Student: How does a binder grip a surface where exposed hydrophobic side chains lie among positively charged lysines?

Tutor: That is the problem posed by this site on the ribonuclease P protein component from Candidatus Woesebacteria, and our candidate is a helical minibinder of 74 residues. Every structure and outcome here comes from a predictive model, with no binding measured.

Student: The target sequence is MFARKFSIPRKEFTPIKKEGKLVQNNSFGALIRKREMLGNPRFSVVISNKVMKLSTHRNRIRRSFRDTLRRNWKKVDDGLDMIFLVKPGIEKLPVSEIMKEIEVFIDEKAYQKTSTKS

The starting binder is PSEEEIQGNFRVALFDSEDADEAKRILERAAGYLLEGRISSKAMDNLFFIAVNNFGPKGEAAKRAVRELIARNQ

Folding the sequences together gives this model.
């Protein structure tokens, strides 16, 4: 969905998995890593078929993340990489509730640079 | 090594694991570190989340078994 400039390169996944801070809510979690090189935030959404067998469910959830992140990426700190991991049960929520949870997560967790102004 | 390094190594091992049995063995090793006070309960909960995320119901079963193991040894 996002252009490549908002996508996490595959070679970066292992450092993020190892070093990232894991934060969770009721429906998903995110591994968050601040890069040394600043720039646009980057995102990835990982949904295992072991967690979610139906591709229609996985695609609906991926779209919910893409649409919400597309509208809100400017709130996310420069230089953040975020890998989203879903929990079983997220597929039972309507899209509007999934998107609301992502918005709240961004406002509470991805805005964590503490808004310390210059 | 720091708690973050220990947790990070277990995270990578879990993400690289091939099946829930391997994940369970990794969680059992991490439980040993928890019982020794080398990682926190929060770190252990994060490892459980990864196992469930990777393996669904079999990950839940692994988590349950390891939680029971921890409880027996506290």
């Amino acid at each position: 969905m996002f252009a490549r400039k908002f996508s996490i390169p595959r070679k970066e996944f292992t450092p993020i998995k190892k070093e990232g801070k894991l934060v969770q809510n009721n429906s998903f979690g995110a591994l968050i890593r601040k890069r040394e090189m600043l720039g646009n935030p980057r995102f990835s959404v990982v949904i295992s078929n072991k967690v979610m067998k139906l591709s229609t469910h996985r695609n609906r959830i991926r779209r919910s993340f893409r649409d919400t992140l597309r509208r809100n990426w400017k709130k996310v700190d420069d230089g953040l990489d975020m890998i989203f991991l879903v929990k079983p049960g997220i597929e039972k929520l309507p899209v509007s509730e999934i998107m609301k949870e992502i918005e709240v997560f961004i406002d509470e967790k991805a805005y964590q640079k503490t808004s310390t102004k210059s | 090594p720091s708690e973050e390094e220990i947790q990070g190594n277990f995270r990578v091992a879990l993400f690289d694991s091939e099946d829930a049995d391997e994940a369970k063995r990794i969680l059992e090793r991490a439980a040993g570190y928890l019982l020794e006070g080398r990682i926190s309960s929060k770190a252990m909960d994060n490892l459980f989340f990864i196992a469930v995320n990777n393996f669904g119901p079999k990950g839940e079963a692994a988590k349950r078994a390891v939680r029971e193991l921890i409880a027996r040894n506290q």

What does mutating the binder's F to Y at position 55 and K to E at position 58 do?

Tutor: It is predicted to boost binding greatly, making this the parent sequence. Position 55 only grazes target K50 either way, and 58 has no lasting contact. Elsewhere, binder R11 and N53 gain hydrogen bonds to target K18 and S48. Added negative charge may suit this basic surface, but neither mutation is isolated.

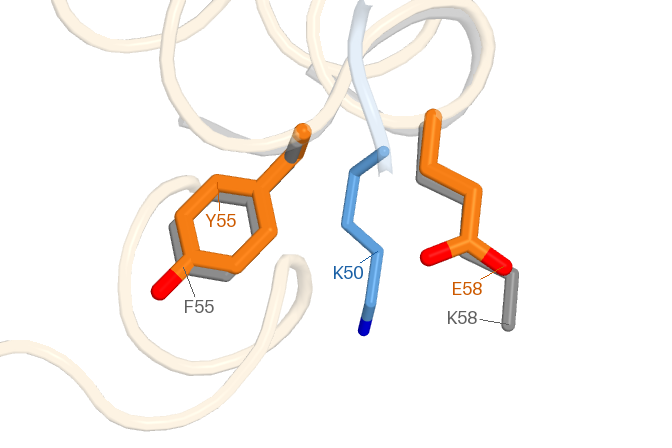
F55Y and K58E near target K50, with old side chains gray, new ones orange and target residues blue. In every panel, a dashed line is a polar contact in that particular model; only those that persist from model to model count as bonds in the text.

Student: What about F to H at position 49, N to Q at 53 and P to D at 57?

Tutor: The predicted effect is strongly negative. Binder F49 lies across target L22, Q24, G29, L85 and K87, whereas histidine only hydrogen-bonds to Q24. Binder Q53 gives up bonds to target S48 and V86, and the binder shifts. Lost hydrophobic coverage is a likely cause.

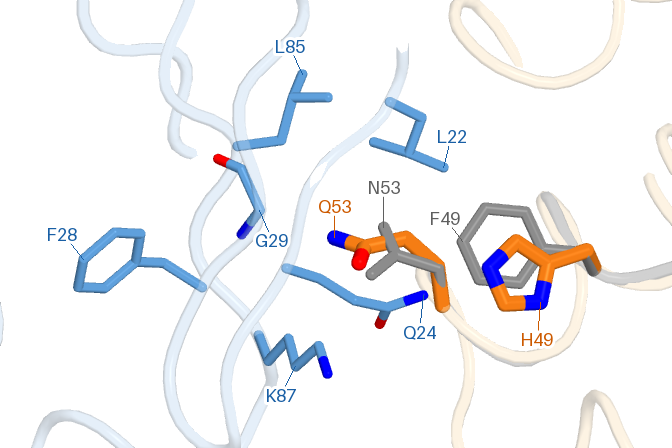
N53Q and F49H near target L22, Q24 and L85, with the old binder overlaid on the new pose.

Student: And N to L at position 46, Y to R at 55 and E to L at 60?

Tutor: They are predicted to weaken binding sharply. Binder L46 reaches target L31 but cannot hydrogen-bond to Q24, while binder R55 brings positive charge close to target K50, which probably repels it.

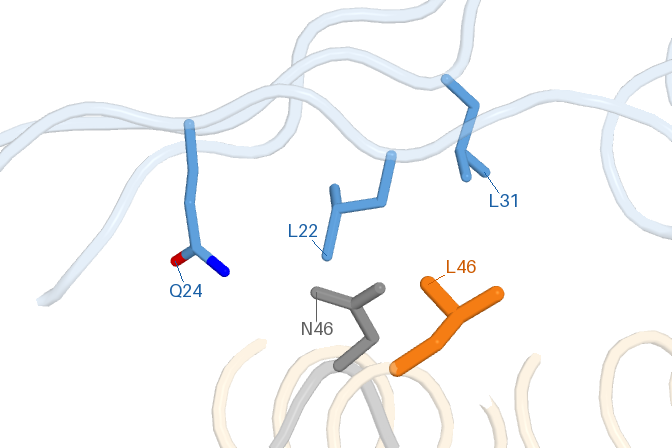
N46L beside target L22, Q24 and L31.

Student: How do N to D at position 9, R to K at 11 and N to F at 53 fare?

Tutor: They are predicted to strengthen binding and join the parent sequence. In the first helix, D9 turns a hydrogen bond with target K18 into a salt bridge, and K11 keeps bonds to the backbone of target K17 and G20. In the third, F53 trades hydrogen bonds for packing against target V46, L85 and V86, and neighboring F49 reaches target F28. Both charge pairing and nonpolar burial plausibly help.

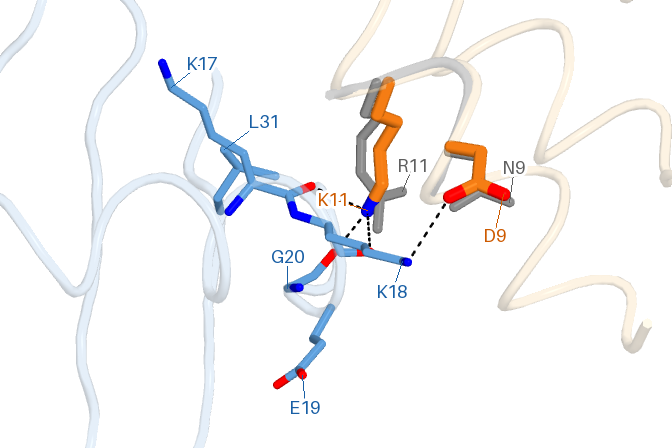
R11K and N9D near target K17, K18 and G20.

Student: What follows from N to H at position 46 and N to F at 54?

Tutor: Binding is predicted to diminish greatly. Binder H46 still rests on target L22, but F54 loses a backbone hydrogen bond to target S48, and binder F49 leaves target F28. These modest changes don't clearly explain so large a drop.

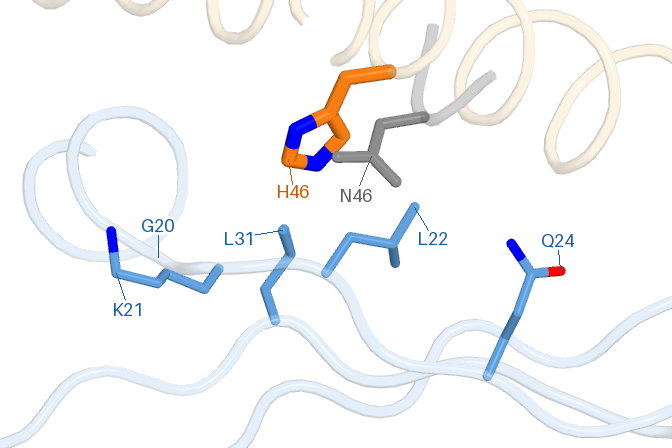
N46H near target L22, Q24 and L31.

Student: Take F to S at position 15, E to N at 18 and F to E at 49.

Tutor: The predicted effect is heavily negative, and the binder can't be placed reliably. In the parent sequence, F15 covers target K17, L31 and L85. Replacing both it and F49 with polar residues probably strips away much of the hydrophobic interface.

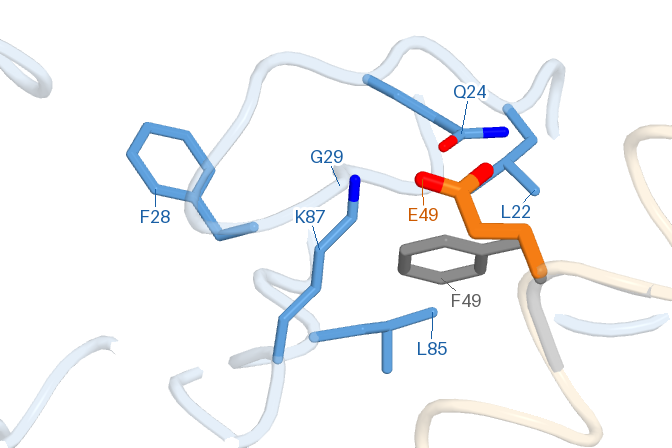
F49E overlaid on the parent's pose, near target L22, F28 and L85.

Student: What about F to Q at position 15 and Y to L at 55?

Tutor: The pair is predicted to weaken binding considerably. Binder Q15 hydrogen-bonds to the backbone of target K17 but abandons L31 and L85. Binder L55 only skims target K50, and binder D9 loses its salt bridge. A polar bond seems poor compensation for uncovering leucines.

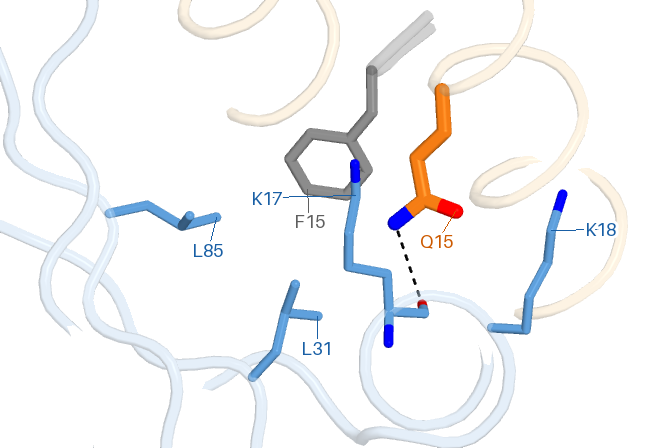
F15Q beside target K17, L31 and L85.

Student: And D to K at position 19, F to K at 49 and F to V at 53?

Tutor: They are predicted to diminish binding severely, leaving no dependable pose. Binder D19 has no steady partner to lose, but lysine at 49 would put charge among target leucines and near K87, and valine has less reach than phenylalanine.

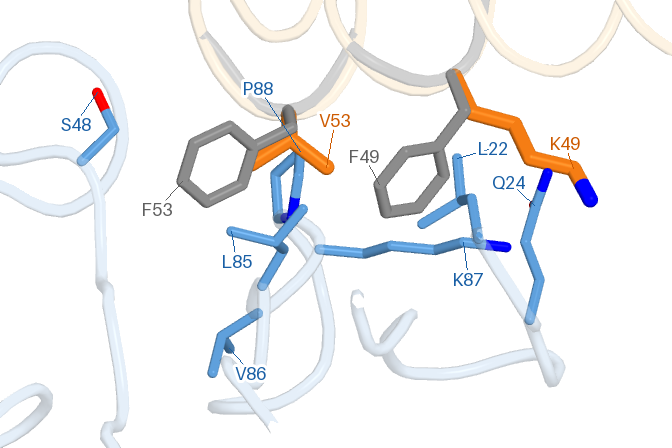
F53V and F49K overlaid on the parent's pose, near target L22, L85 and K87.

Student: How does a round with L to F at position 34, N to Q at 54 and A to V at 62 go?

Tutor: The predicted effect is positive, so all three enter the parent sequence. The contacts don't explain it: binder positions 34 and 62 make no lasting target contact, and Q54 loses the backbone bond to target S48. That bond therefore looks dispensable, and the larger hydrophobic residues may help the binder's own packing.

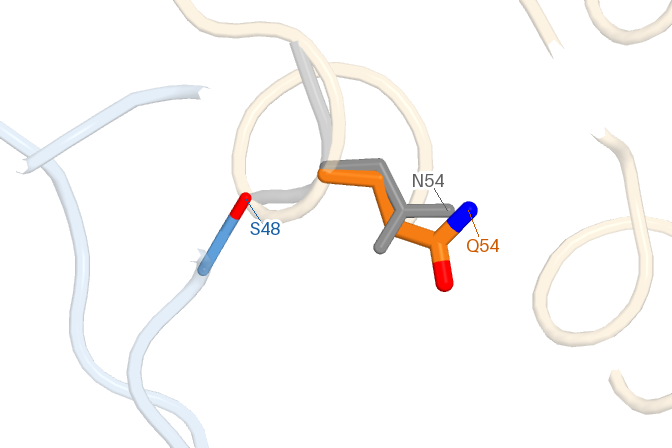
N54Q beside target S48.

Student: What comes of G to D at position 8, K to D at 11 and E to Y at 18?

Tutor: Binding is predicted to weaken markedly. Binder D8 gains a salt bridge with target K21, but the D9 bridge to target K18 goes. Binder D11 drops its bonds to target K17 and G20, and Y18 loses a backbone bond to target K50. Adding acids near a basic target is apparently not enough.

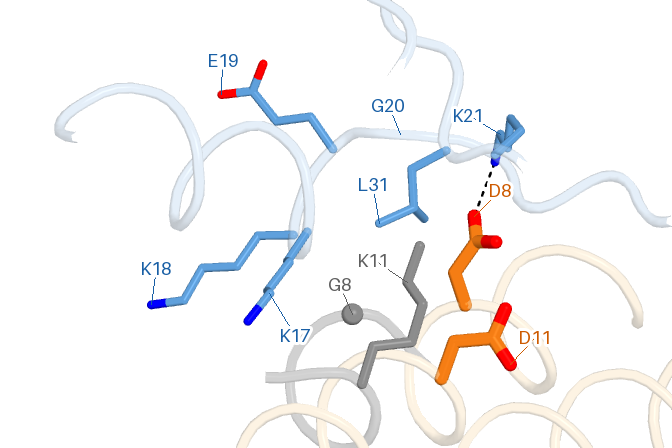
K11D and G8D near target K17, G20 and K21.

Student: Consider G to F at position 8 and F to M at both 49 and 53.

Tutor: The predicted effect is steeply negative, with no trustworthy pose. Methionine is hydrophobic but flexible, and may not replace a flat ring against the target's strands. Binder F8 could also crowd target K18, which glycine just brushes.

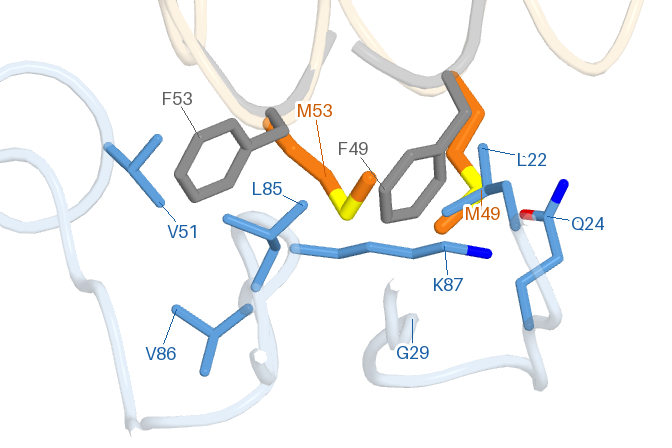
F49M and F53M overlaid near target L22, L85 and V86.

Student: And K to E at position 11, E to Q at 18 and Q to S at 54?

Tutor: They are predicted to diminish binding substantially. Binder E11 loses the backbone bonds to target K17 and G20, Q18 merely grazes target K50, and position 54 stays peripheral. Lysine and arginine can donate hydrogen bonds to backbone carbonyls, while carboxylates cannot, which may explain both acidic variants at 11.

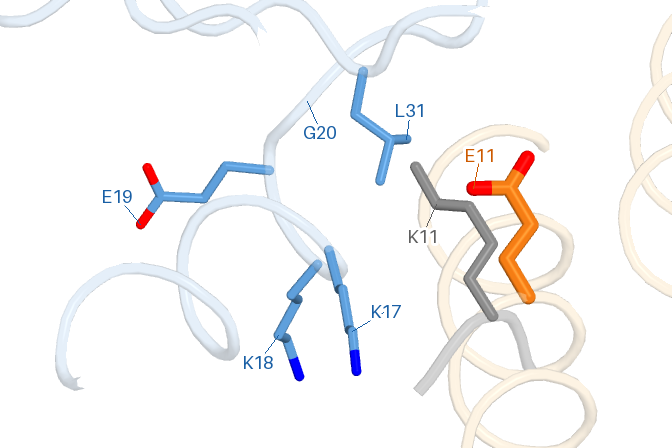
K11E near target K17, K18 and G20.

Student: What about G to D at position 8, D to E at 9 and F to W at 15?

Tutor: They are predicted to weaken binding greatly. Binder D8 again pairs with target K21, but E9 lets go of target K18. Binder W15 keeps target K17 and L85 yet misses L31, and the pose moves. Size may matter even when the chemistry is similar.

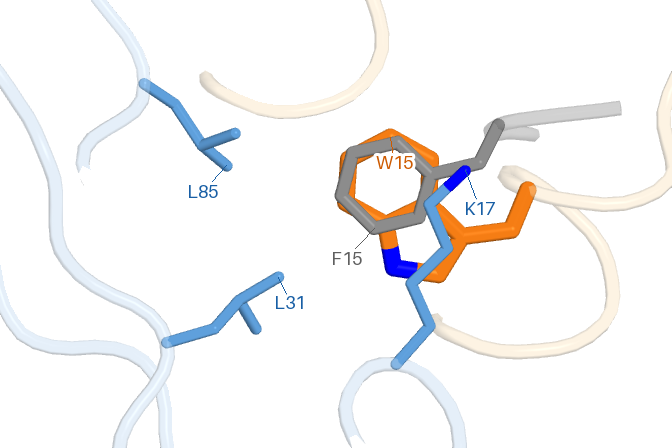
F15W beside target K17, L31 and L85.

Student: How do D to N at position 9, F to M at 49 and F to I at 53 compare?

Tutor: The predicted effect is strongly negative. Binder N9 reduces the salt bridge with target K18 to a hydrogen bond. As the binder shifts, M49 retains only target L22 and Q24, and I53 leaves target V46 and V86 for L22 and K87. Aliphatic chains seem to seat this helix differently.

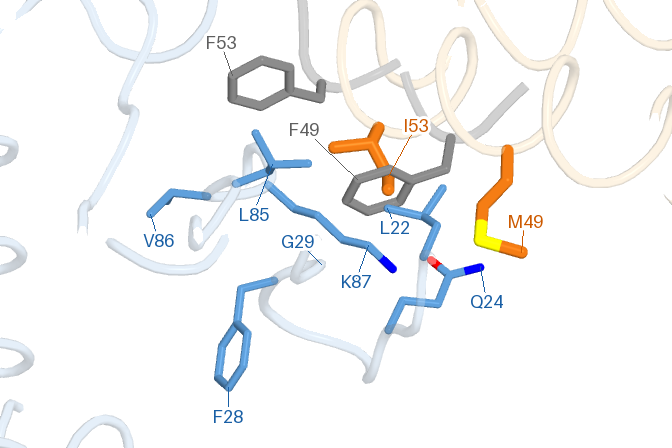
F53I and F49M near target L22, L85 and V86.

Student: Take G to I at position 8, K to A at 11 and F to Y at 49.

Tutor: Binding is predicted to diminish drastically, and the pose is uncertain. Alanine cannot make the binder lysine's hydrogen bonds, and tyrosine's hydroxyl may fit poorly where F49 sits, though no single mutation can be blamed.

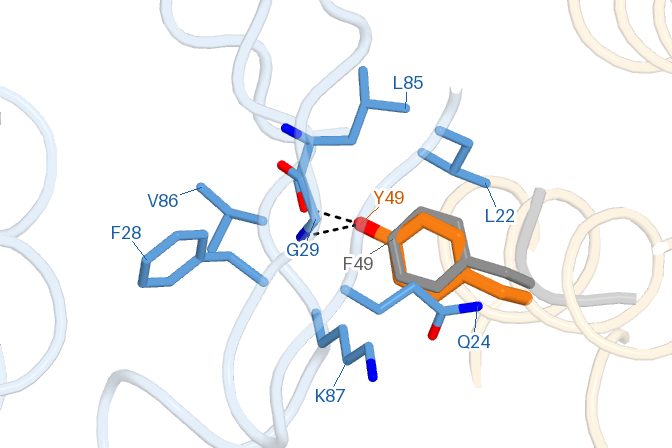
F49Y near target L22, F28 and L85.

Student: And E to K at position 18, F to M at 49 and Y to P at 55?

Tutor: They are predicted to weaken binding sharply. Binder K18 loses the backbone bond to target K50, M49 scarcely reaches target Q24, and P55 has no steady contact and may distort its helix. The shifted binder gains a salt bridge from its D16 to target K17, apparently too little to compensate.

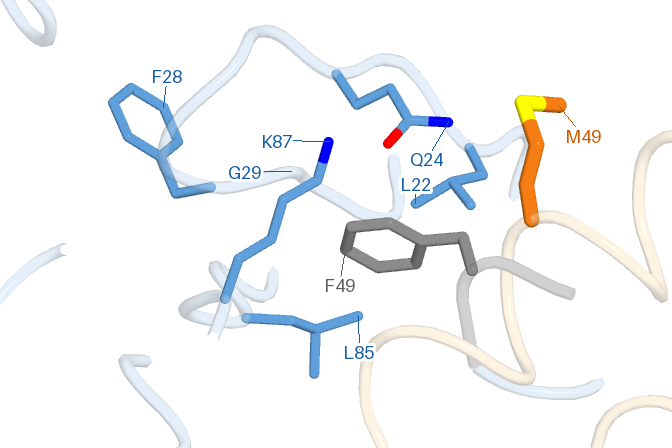
F49M near target L22, Q24 and L85.

Student: Which design comes out best?

Tutor: The parent sequence from round nine, which combines the mutations of rounds one, four and nine. It has a confidently modelled interface and is predicted to bind far more strongly than the start.

Its sequence is PSEEEIQGDFKVALFDSEDADEAKRILERAAGYFLEGRISSKAMDNLFFIAVFQYGPEGEAVKRAVRELIARNQ

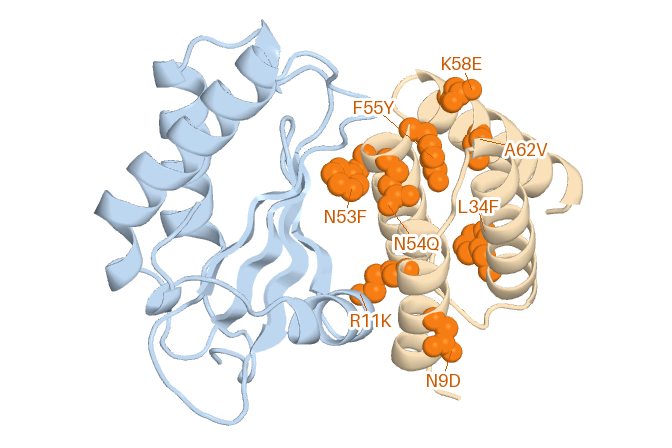
The final complex, with the target pale blue, the binder pale orange and side chains that differ from the start as orange spheres.

Student: So what does this target want from a binder?

Tutor: The predictions favor phenylalanines at binder positions 15, 49 and 53, all meeting target L85 and together covering L22, F28, L31 and V46. Around them, they favor aspartate at 9 for target K18, a hydrogen-bond donor such as lysine at 11 for the target's backbone, and glutamate at 18 beside target K50. Binder V12 adds packing on target K17 and K18, and N46 on target L22. They disfavor polar, aliphatic or larger aromatic replacements for the phenylalanines, acids at 11, and positive charge near target K50. Since mutations always come in groups, each preference remains an inference.